User: The target is the Complex 1 LYR protein domain-containing protein from Bacillariophyta.

Target sequence: MVVPATRAKALSLYRQLLRGAEKMPTPNRRKFVVKKTRTEFRSNKSLTDPDEIQFCIRLADTNLDTVMIQAEHLTRLMKDPTYHADI

Starting antibody Fv: VH: EVQLVESGGGLVKPGGSLRLSCAASGFTFSYQHMHWVRQTPEKRLEWVATIFSSGSKTYFPDSVKGRFTISRDNAKNSLYLQMNSLRAEDTAVYYCARDTLEISGFVYFIMDVWGQGTTVTVSS VL: DIVMTQTPLSLSVTPGQPASISCKSSQRLYNLFFGTVLNWYLQKPGQSPQLLIYYVSIRASGVPDRFSGSGSGTDFTLKISRVEAEDVGVYYCMQTLQFPYTFGGGTKVEIK

Predicted structure:
Amino acid sequence: MVVPATRAKALSLYRQLLRGAEKMPTPNRRKFVVKKTRTEFRSNKSLTDPDEIQFCIRLADTNLDTVMIQAEHLTRLMKDPTYHADI
Amino acid sequence: EVQLVESGGGLVKPGGSLRLSCAASGFTFSYQHMHWVRQTPEKRLEWVATIFSSGSKTYFPDSVKGRFTISRDNAKNSLYLQMNSLRAEDTAVYYCARDTLEISGFVYFIMDVWGQGTTVTVSS
Amino acid sequence: DIVMTQTPLSLSVTPGQPASISCKSSQRLYNLFFGTVLNWYLQKPGQSPQLLIYYVSIRASGVPDRFSGSGSGTDFTLKISRVEAEDVGVYYCMQTLQFPYTFGGGTKVEIK
């Protein structure tokens, strides 16, 4: 049985991913994250198997970490005046 | 040449402490996340710690959480692992490893350069 | 924790012949942004591990094309089309989907 708290968690992660996309330092990366997030949420909307829903929640949580890590890292690199001198 | 050189290993009694260092050269250290990975005498590899490029976040497996601390000094191109309350099962060769950097795509948490390792032996 | 199981534990190969190493994970290794986060490392005798393949099938810089990776879901394979003497060592698969990051137990490849 899918409990309402599980669906609420998924929706919360979806919204956090969309907000995380706004932290990406370039329009192309922002658009990529938004598109991927919306596509994944739409594909999973009809899931009823509790194990499949839990997998999607773990995946969304992992993806949120990835988005936040990349946004922080890329923002620092793009603002670093020595970045282009690497290699 | 890109290089990572570990030091600080040795023999220590259970309950003791040891601090490992990793000196980086040949790349911009402050851009890269860094890791520690250990190899047990049985040749099993175990991830030990991760630190973000800025030092802002650190991660550990439960087996070392609370006992080990990872830090970095980006001005000195140095990575550190402070190991406290050491146990026999912490006996291993400890490697520092550089996370890859890929701006054009999503390539992270891939250990593209490893040091030569430093040996830690925890024994009575 | 995600358990990574490698088979065989050791493999003895005639030079020039193919070799195949299996890695199985206890759950799917999929990240929406990175795809399937399964990597392979080679540790040659007396050396530290070196990156061989990442994201299932992408060869690291300088890795010969006789090395190939494949798989999906929970089942992954590393193949060497023609084993050479320099390919001797222990091969490890690794997942980087979620903490704690975990390695397979290793597969030792030897020349007979």

Advisor: Every structure and binding outcome here is computed, and none has been measured.

User: With each chain numbered sequentially, what happens in round one with heavy-chain H33T and G105D?

Advisor: The pair is predicted to bind more weakly than the start, so neither swap is kept. H33, in CDR-H1, rests against target H73, while G105, in CDR-H3, only grazes target R29. The variant cannot be placed reliably on the target, and the effects of the two swaps cannot be separated.

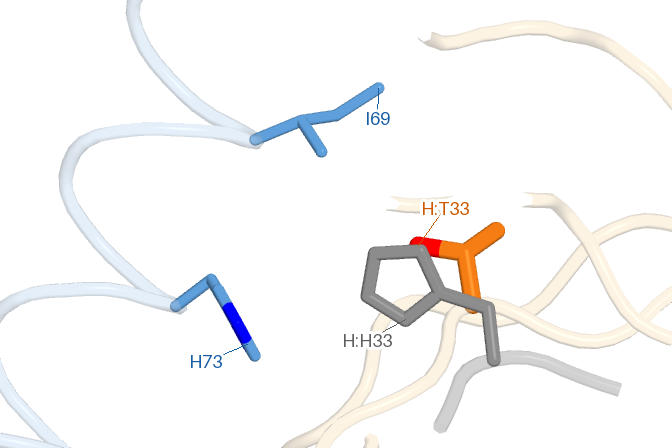
Heavy-chain H33T near target I69 and H73, with the old side chain gray, the new one orange and target residues blue. Here and below, any dashes link polar atoms that lie close in one sampled model; the text goes by what most predictions agree on, which may be fewer bonds.

User: What about heavy-chain F109I?

Advisor: Predicted affinity decreases, and the start remains the best design so far. The F109 ring, in CDR-H3, lies against target I69. Isoleucine is also hydrophobic, so the ring's size or shape may matter, although the variant has no dependable pose to confirm this.

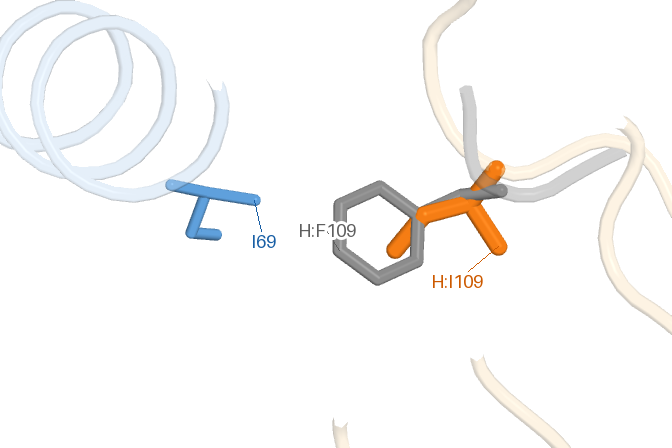
Heavy-chain F109I beside target I69, with the variant laid onto the earlier design's pose.

User: And heavy-chain F52L?

Advisor: The modelled interaction gets much stronger, making this the best design so far. Both side chains at this CDR-H2 position touch target I69. Elsewhere, heavy-chain Y59 now reaches I69 too, and light-chain L32 and F33 pick up target T39 and T37, respectively. Heavy-chain I103 loses target Y83, and light-chain F33 loses target F32. The smaller leucine may let the surrounding loops settle more comfortably.

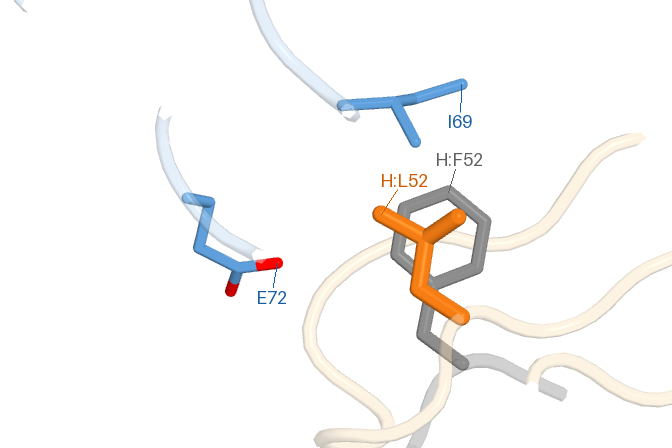
Heavy-chain F52L with target I69 and E72.

User: What does light-chain Q27T do?

Advisor: Predicted affinity is essentially unchanged, so Q27 stays. Either residue at this CDR-L1 position leans on target F55, suggesting that the contact does not need glutamine's length.

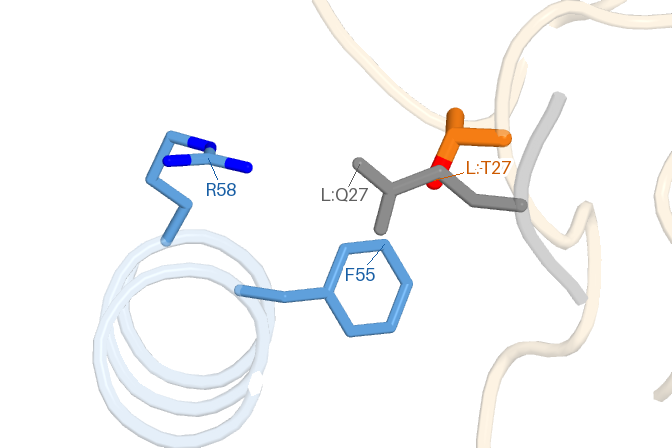
Light-chain Q27T near target F55 and R58.

User: How does heavy-chain H33D fare?

Advisor: It is predicted to bind far more weakly and is dropped. In the best design so far, H33 sits against target I69 and H73, whereas the aspartate variant finds no reliable pose. Losing the ring and placing a charge beside a hydrophobic residue could both be costly.

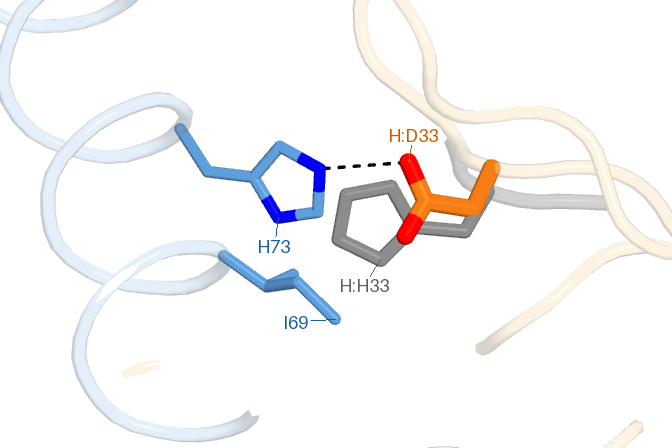
Heavy-chain H33D with target I69 and H73.

User: What comes of heavy-chain F106T and Y108N in the same round?

Advisor: The modelled interaction gets weaker, and both CDR-H3 aromatics stay. F106 covers target M24, F32, T66 and Q70. Y108 lies along target T66, I69 and Q70 and hydrogen bonds to H73. Neither small polar replacement holds a steady contact, so lost packing is the likely cause, though this round cannot divide it between them.

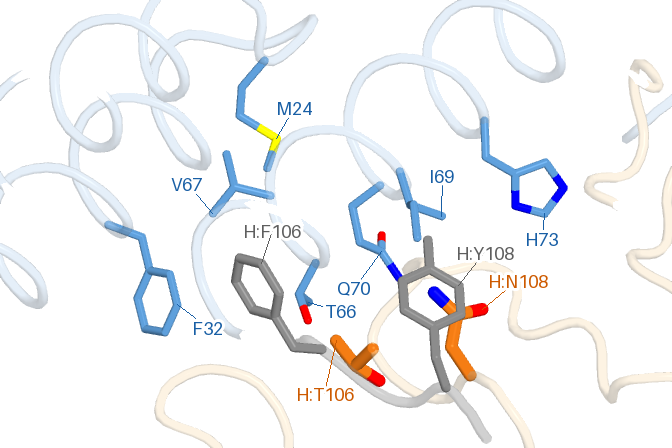
Heavy-chain F106T and Y108N among target M24, F32, T66, V67, I69, Q70 and H73.

User: What about heavy-chain H33W?

Advisor: Predicted affinity decreases sharply, so histidine is retained. Tryptophan's double ring may be too bulky for the space histidine occupies against target I69 and H73. That is an inference from size, since the variant gives no trustworthy pose.

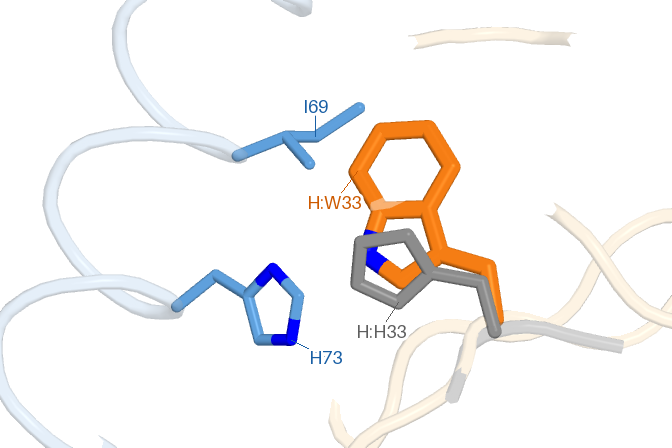
Heavy-chain H33W near target I69 and H73, with the variant overlaid on the earlier design's pose.

User: And heavy-chain H33F?

Advisor: This swap is predicted to bind more weakly and is set aside. Phenylalanine keeps the contacts with target I69 and H73, but its surroundings shift. Heavy-chain Y108 loses target I69, and light-chain L32 and F33 lose target T39 and T37, while heavy-chain I103 regains target Y83 and light-chain F33 regains target F32. A single ring seems a partial substitute, with histidine's smaller size or polarity fitting better.

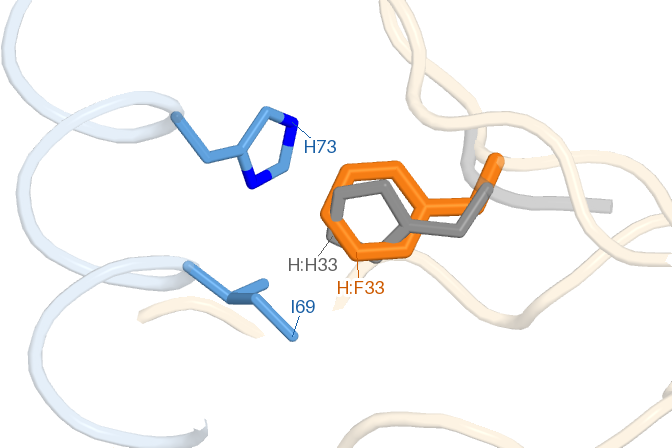
Heavy-chain H33F beside target I69 and H73.

User: What happens with heavy-chain Y108V?

Advisor: The modelled interaction gets weaker, so Y108 stays. Tyrosine spans target T66, I69 and Q70 and hydrogen bonds to H73, while valine makes no lasting contact, probably because it is too short. New hydrogen bonds, from heavy-chain S53 to target H73 and from the heavy-chain V107 backbone to target Q70, apparently do not compensate.

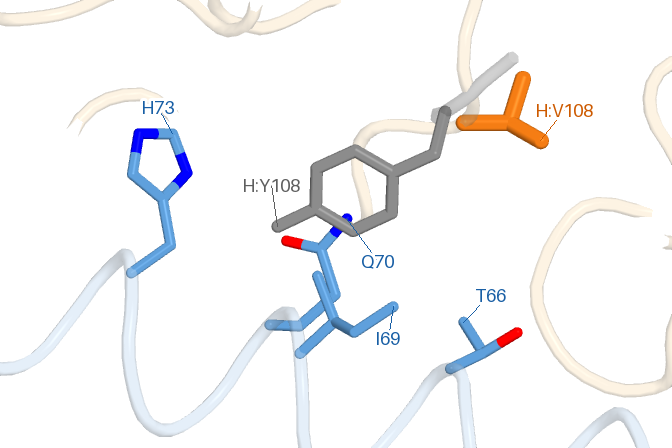
Heavy-chain Y108V with target T66, I69, Q70 and H73.

User: How about heavy-chain G105S?

Advisor: Predicted affinity holds about level, and glycine remains. Both residues hydrogen bond to target Q70 through the backbone, which may explain why adding a small side chain matters little.

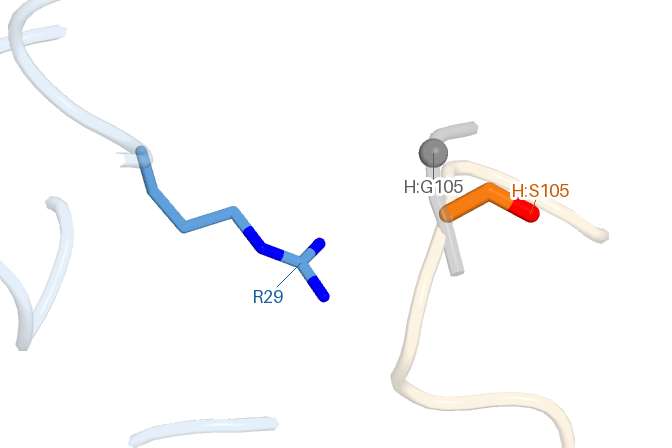
Heavy-chain G105S near target R29.

User: What does light-chain F34S do?

Advisor: It is predicted to bind more tightly and joins heavy-chain F52L in the best design so far. The CDR-L1 phenylalanine presses on target N63 and T66, whereas serine only brushes T66. Light-chain N31 now hydrogen bonds to target T66, and light-chain L32 gains packing and a backbone hydrogen bond with target N63. Some packing on target I69 and T39 is lost, but removing the ring may give the loop better access to polar partners.

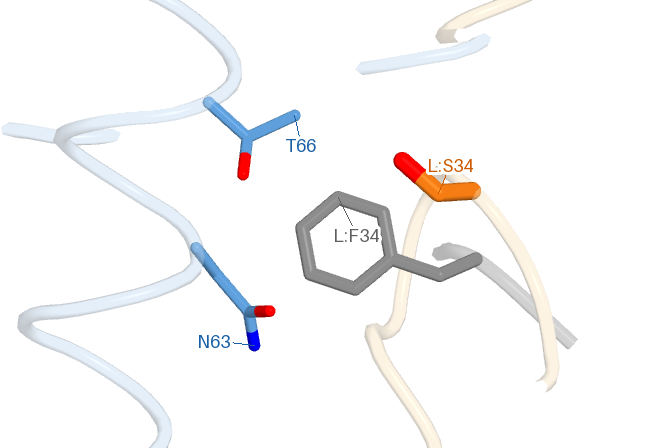
Light-chain F34S with target N63 and T66.

User: And light-chain L32Y together with light-chain I58N?

Advisor: Predicted affinity increases, and both swaps are carried forward. Tyrosine keeps leucine's contacts with target K36, E40 and N63, adds L59, and hydrogen bonds to N63 where leucine used its backbone. Heavy-chain Y59 also gains target D65 and I69, while light-chain N31 loses its bond to target T66. Light-chain position 58, in CDR-L2, has no steady contact before or after. Tyrosine therefore looks the likelier contributor, but no variant isolates it.

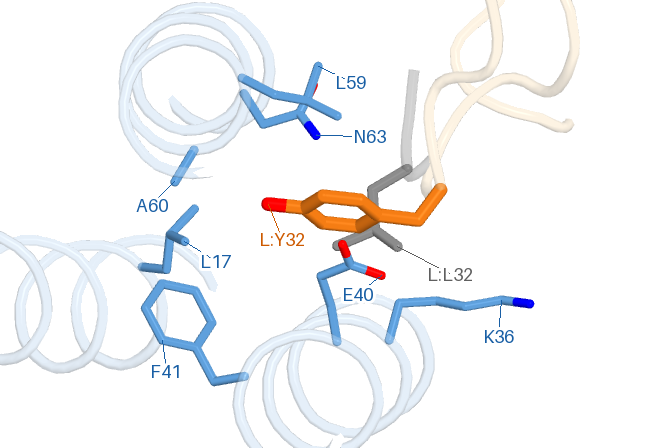
Light-chain L32Y among target L17, K36, E40, F41, L59, A60 and N63.

User: How does heavy-chain Y31K fare?

Advisor: The modelled interaction gets much weaker, so the swap is dropped. Y31, in CDR-H1, nestles against target L77, D80 and Y83 and hydrogen bonds to D80 and T82. Lysine keeps most of this, along with a backbone bond to target H73, and forms a salt bridge with D80, but it loses Y83. Charge pairing seems a poor replacement for the ring's packing.

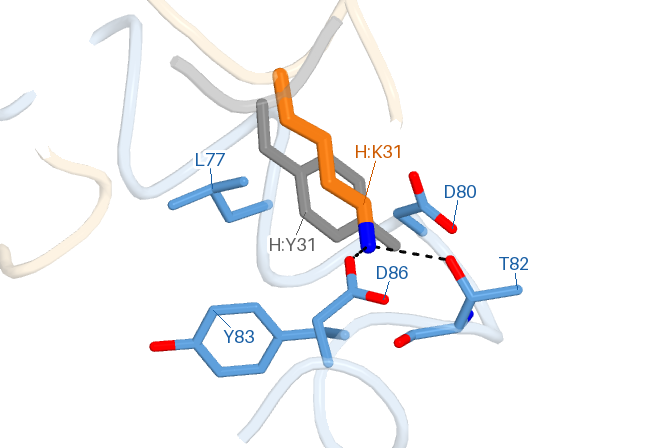
Heavy-chain Y31K with target L77, D80, T82, Y83 and D86.

User: What about heavy-chain H33R?

Advisor: Predicted affinity decreases steeply, and H33 stays. Histidine touches target H73 in the best design so far. Arginine touches target I69 instead, and heavy-chain Y31 loses its hydrogen bond to target T82. Together with the other swaps here, this suggests a site suited to a compact ring.

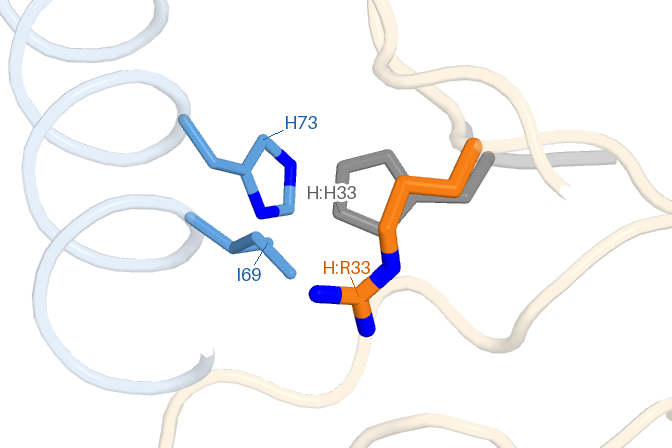
Heavy-chain H33R near target I69 and H73.

User: What happens with heavy-chain S53D and I103W?

Advisor: The pair is predicted to bind about as tightly as the best design so far and is not adopted. In CDR-H2, aspartate turns serine's hydrogen bond with target R76 into a salt bridge and touches target H73. In CDR-H3, tryptophan keeps the backbone bond to target R29 but trades target L74 for L77, Y83 and A85. Heavy-chain S54 loses its bond to target E72. The swaps may each be neutral, or they may cancel.

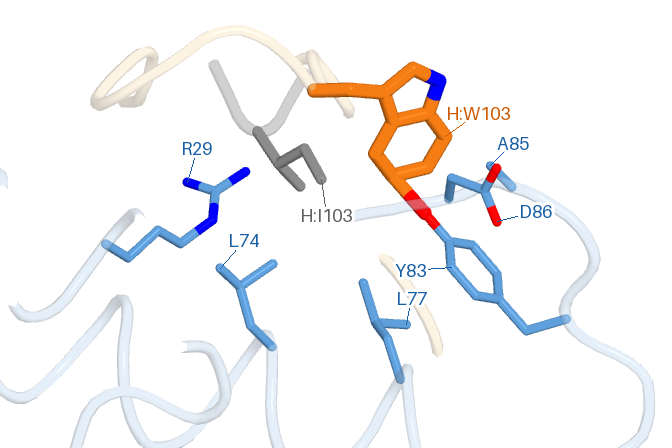
Heavy-chain I103W among target R29, L74, L77, Y83, A85 and D86.

User: And light-chain F33L?

Advisor: The modelled interaction stays about the same, so F33 is retained. This CDR-L1 ring touches target L17, F32, V33, K36, N63 and V67, while leucine keeps only K36 and N63. Heavy-chain Y31 gains a hydrogen bond to the backbone of target Y83, but the contacts do not clearly explain why the lost packing costs so little.

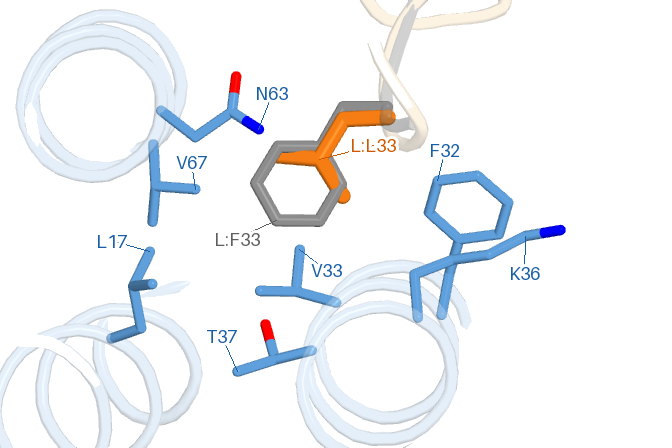
Light-chain F33L with target L17, F32, V33, K36, T37, N63 and V67.

User: Which design ranks highest overall?

Advisor: The one carrying heavy-chain F52L and light-chain L32Y, F34S and I58N. It has a confidently modelled interface and is predicted to bind far more tightly than the start.

Its sequence: VH: EVQLVESGGGLVKPGGSLRLSCAASGFTFSYQHMHWVRQTPEKRLEWVATILSSGSKTYFPDSVKGRFTISRDNAKNSLYLQMNSLRAEDTAVYYCARDTLEISGFVYFIMDVWGQGTTVTVSS VL: DIVMTQTPLSLSVTPGQPASISCKSSQRLYNYFSGTVLNWYLQKPGQSPQLLIYYVSNRASGVPDRFSGSGSGTDFTLKISRVEAEDVGVYYCMQTLQFPYTFGGGTKVEIK

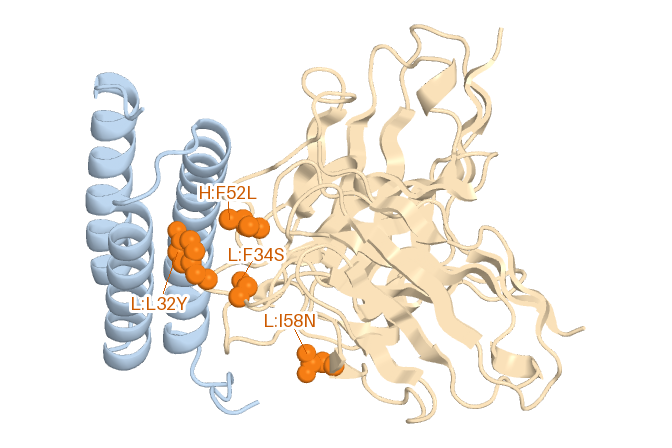
The whole final complex, with the target pale blue, the binder pale orange and side chains that differ from the start as orange spheres.

User: What does this target want from a binder?

Advisor: The predictions favor heavy-chain rings along a mostly helical surface. These include tyrosine at 31 against target L77, D80 and Y83, histidine at 33 against target H73, and tyrosine at 108 across target T66 and Q70. Heavy-chain F109 is preferred over isoleucine, and F106 packs broadly, though it is never changed alone. At heavy-chain 52, however, leucine beside target I69 is strongly favored over phenylalanine.

In the light chain, the predictions favor a small serine at 34, with N31 and Y32 hydrogen bonding to target N63, although the support for Y32 comes from a paired swap. Light-chain 27 and 33 and heavy-chain 105 tolerate the modest changes tried.

The predictions argue against replacing heavy-chain H33, especially with a charged or very bulky residue, against shortening heavy-chain Y108, and against trading the ring of heavy-chain Y31 for a lysine salt bridge.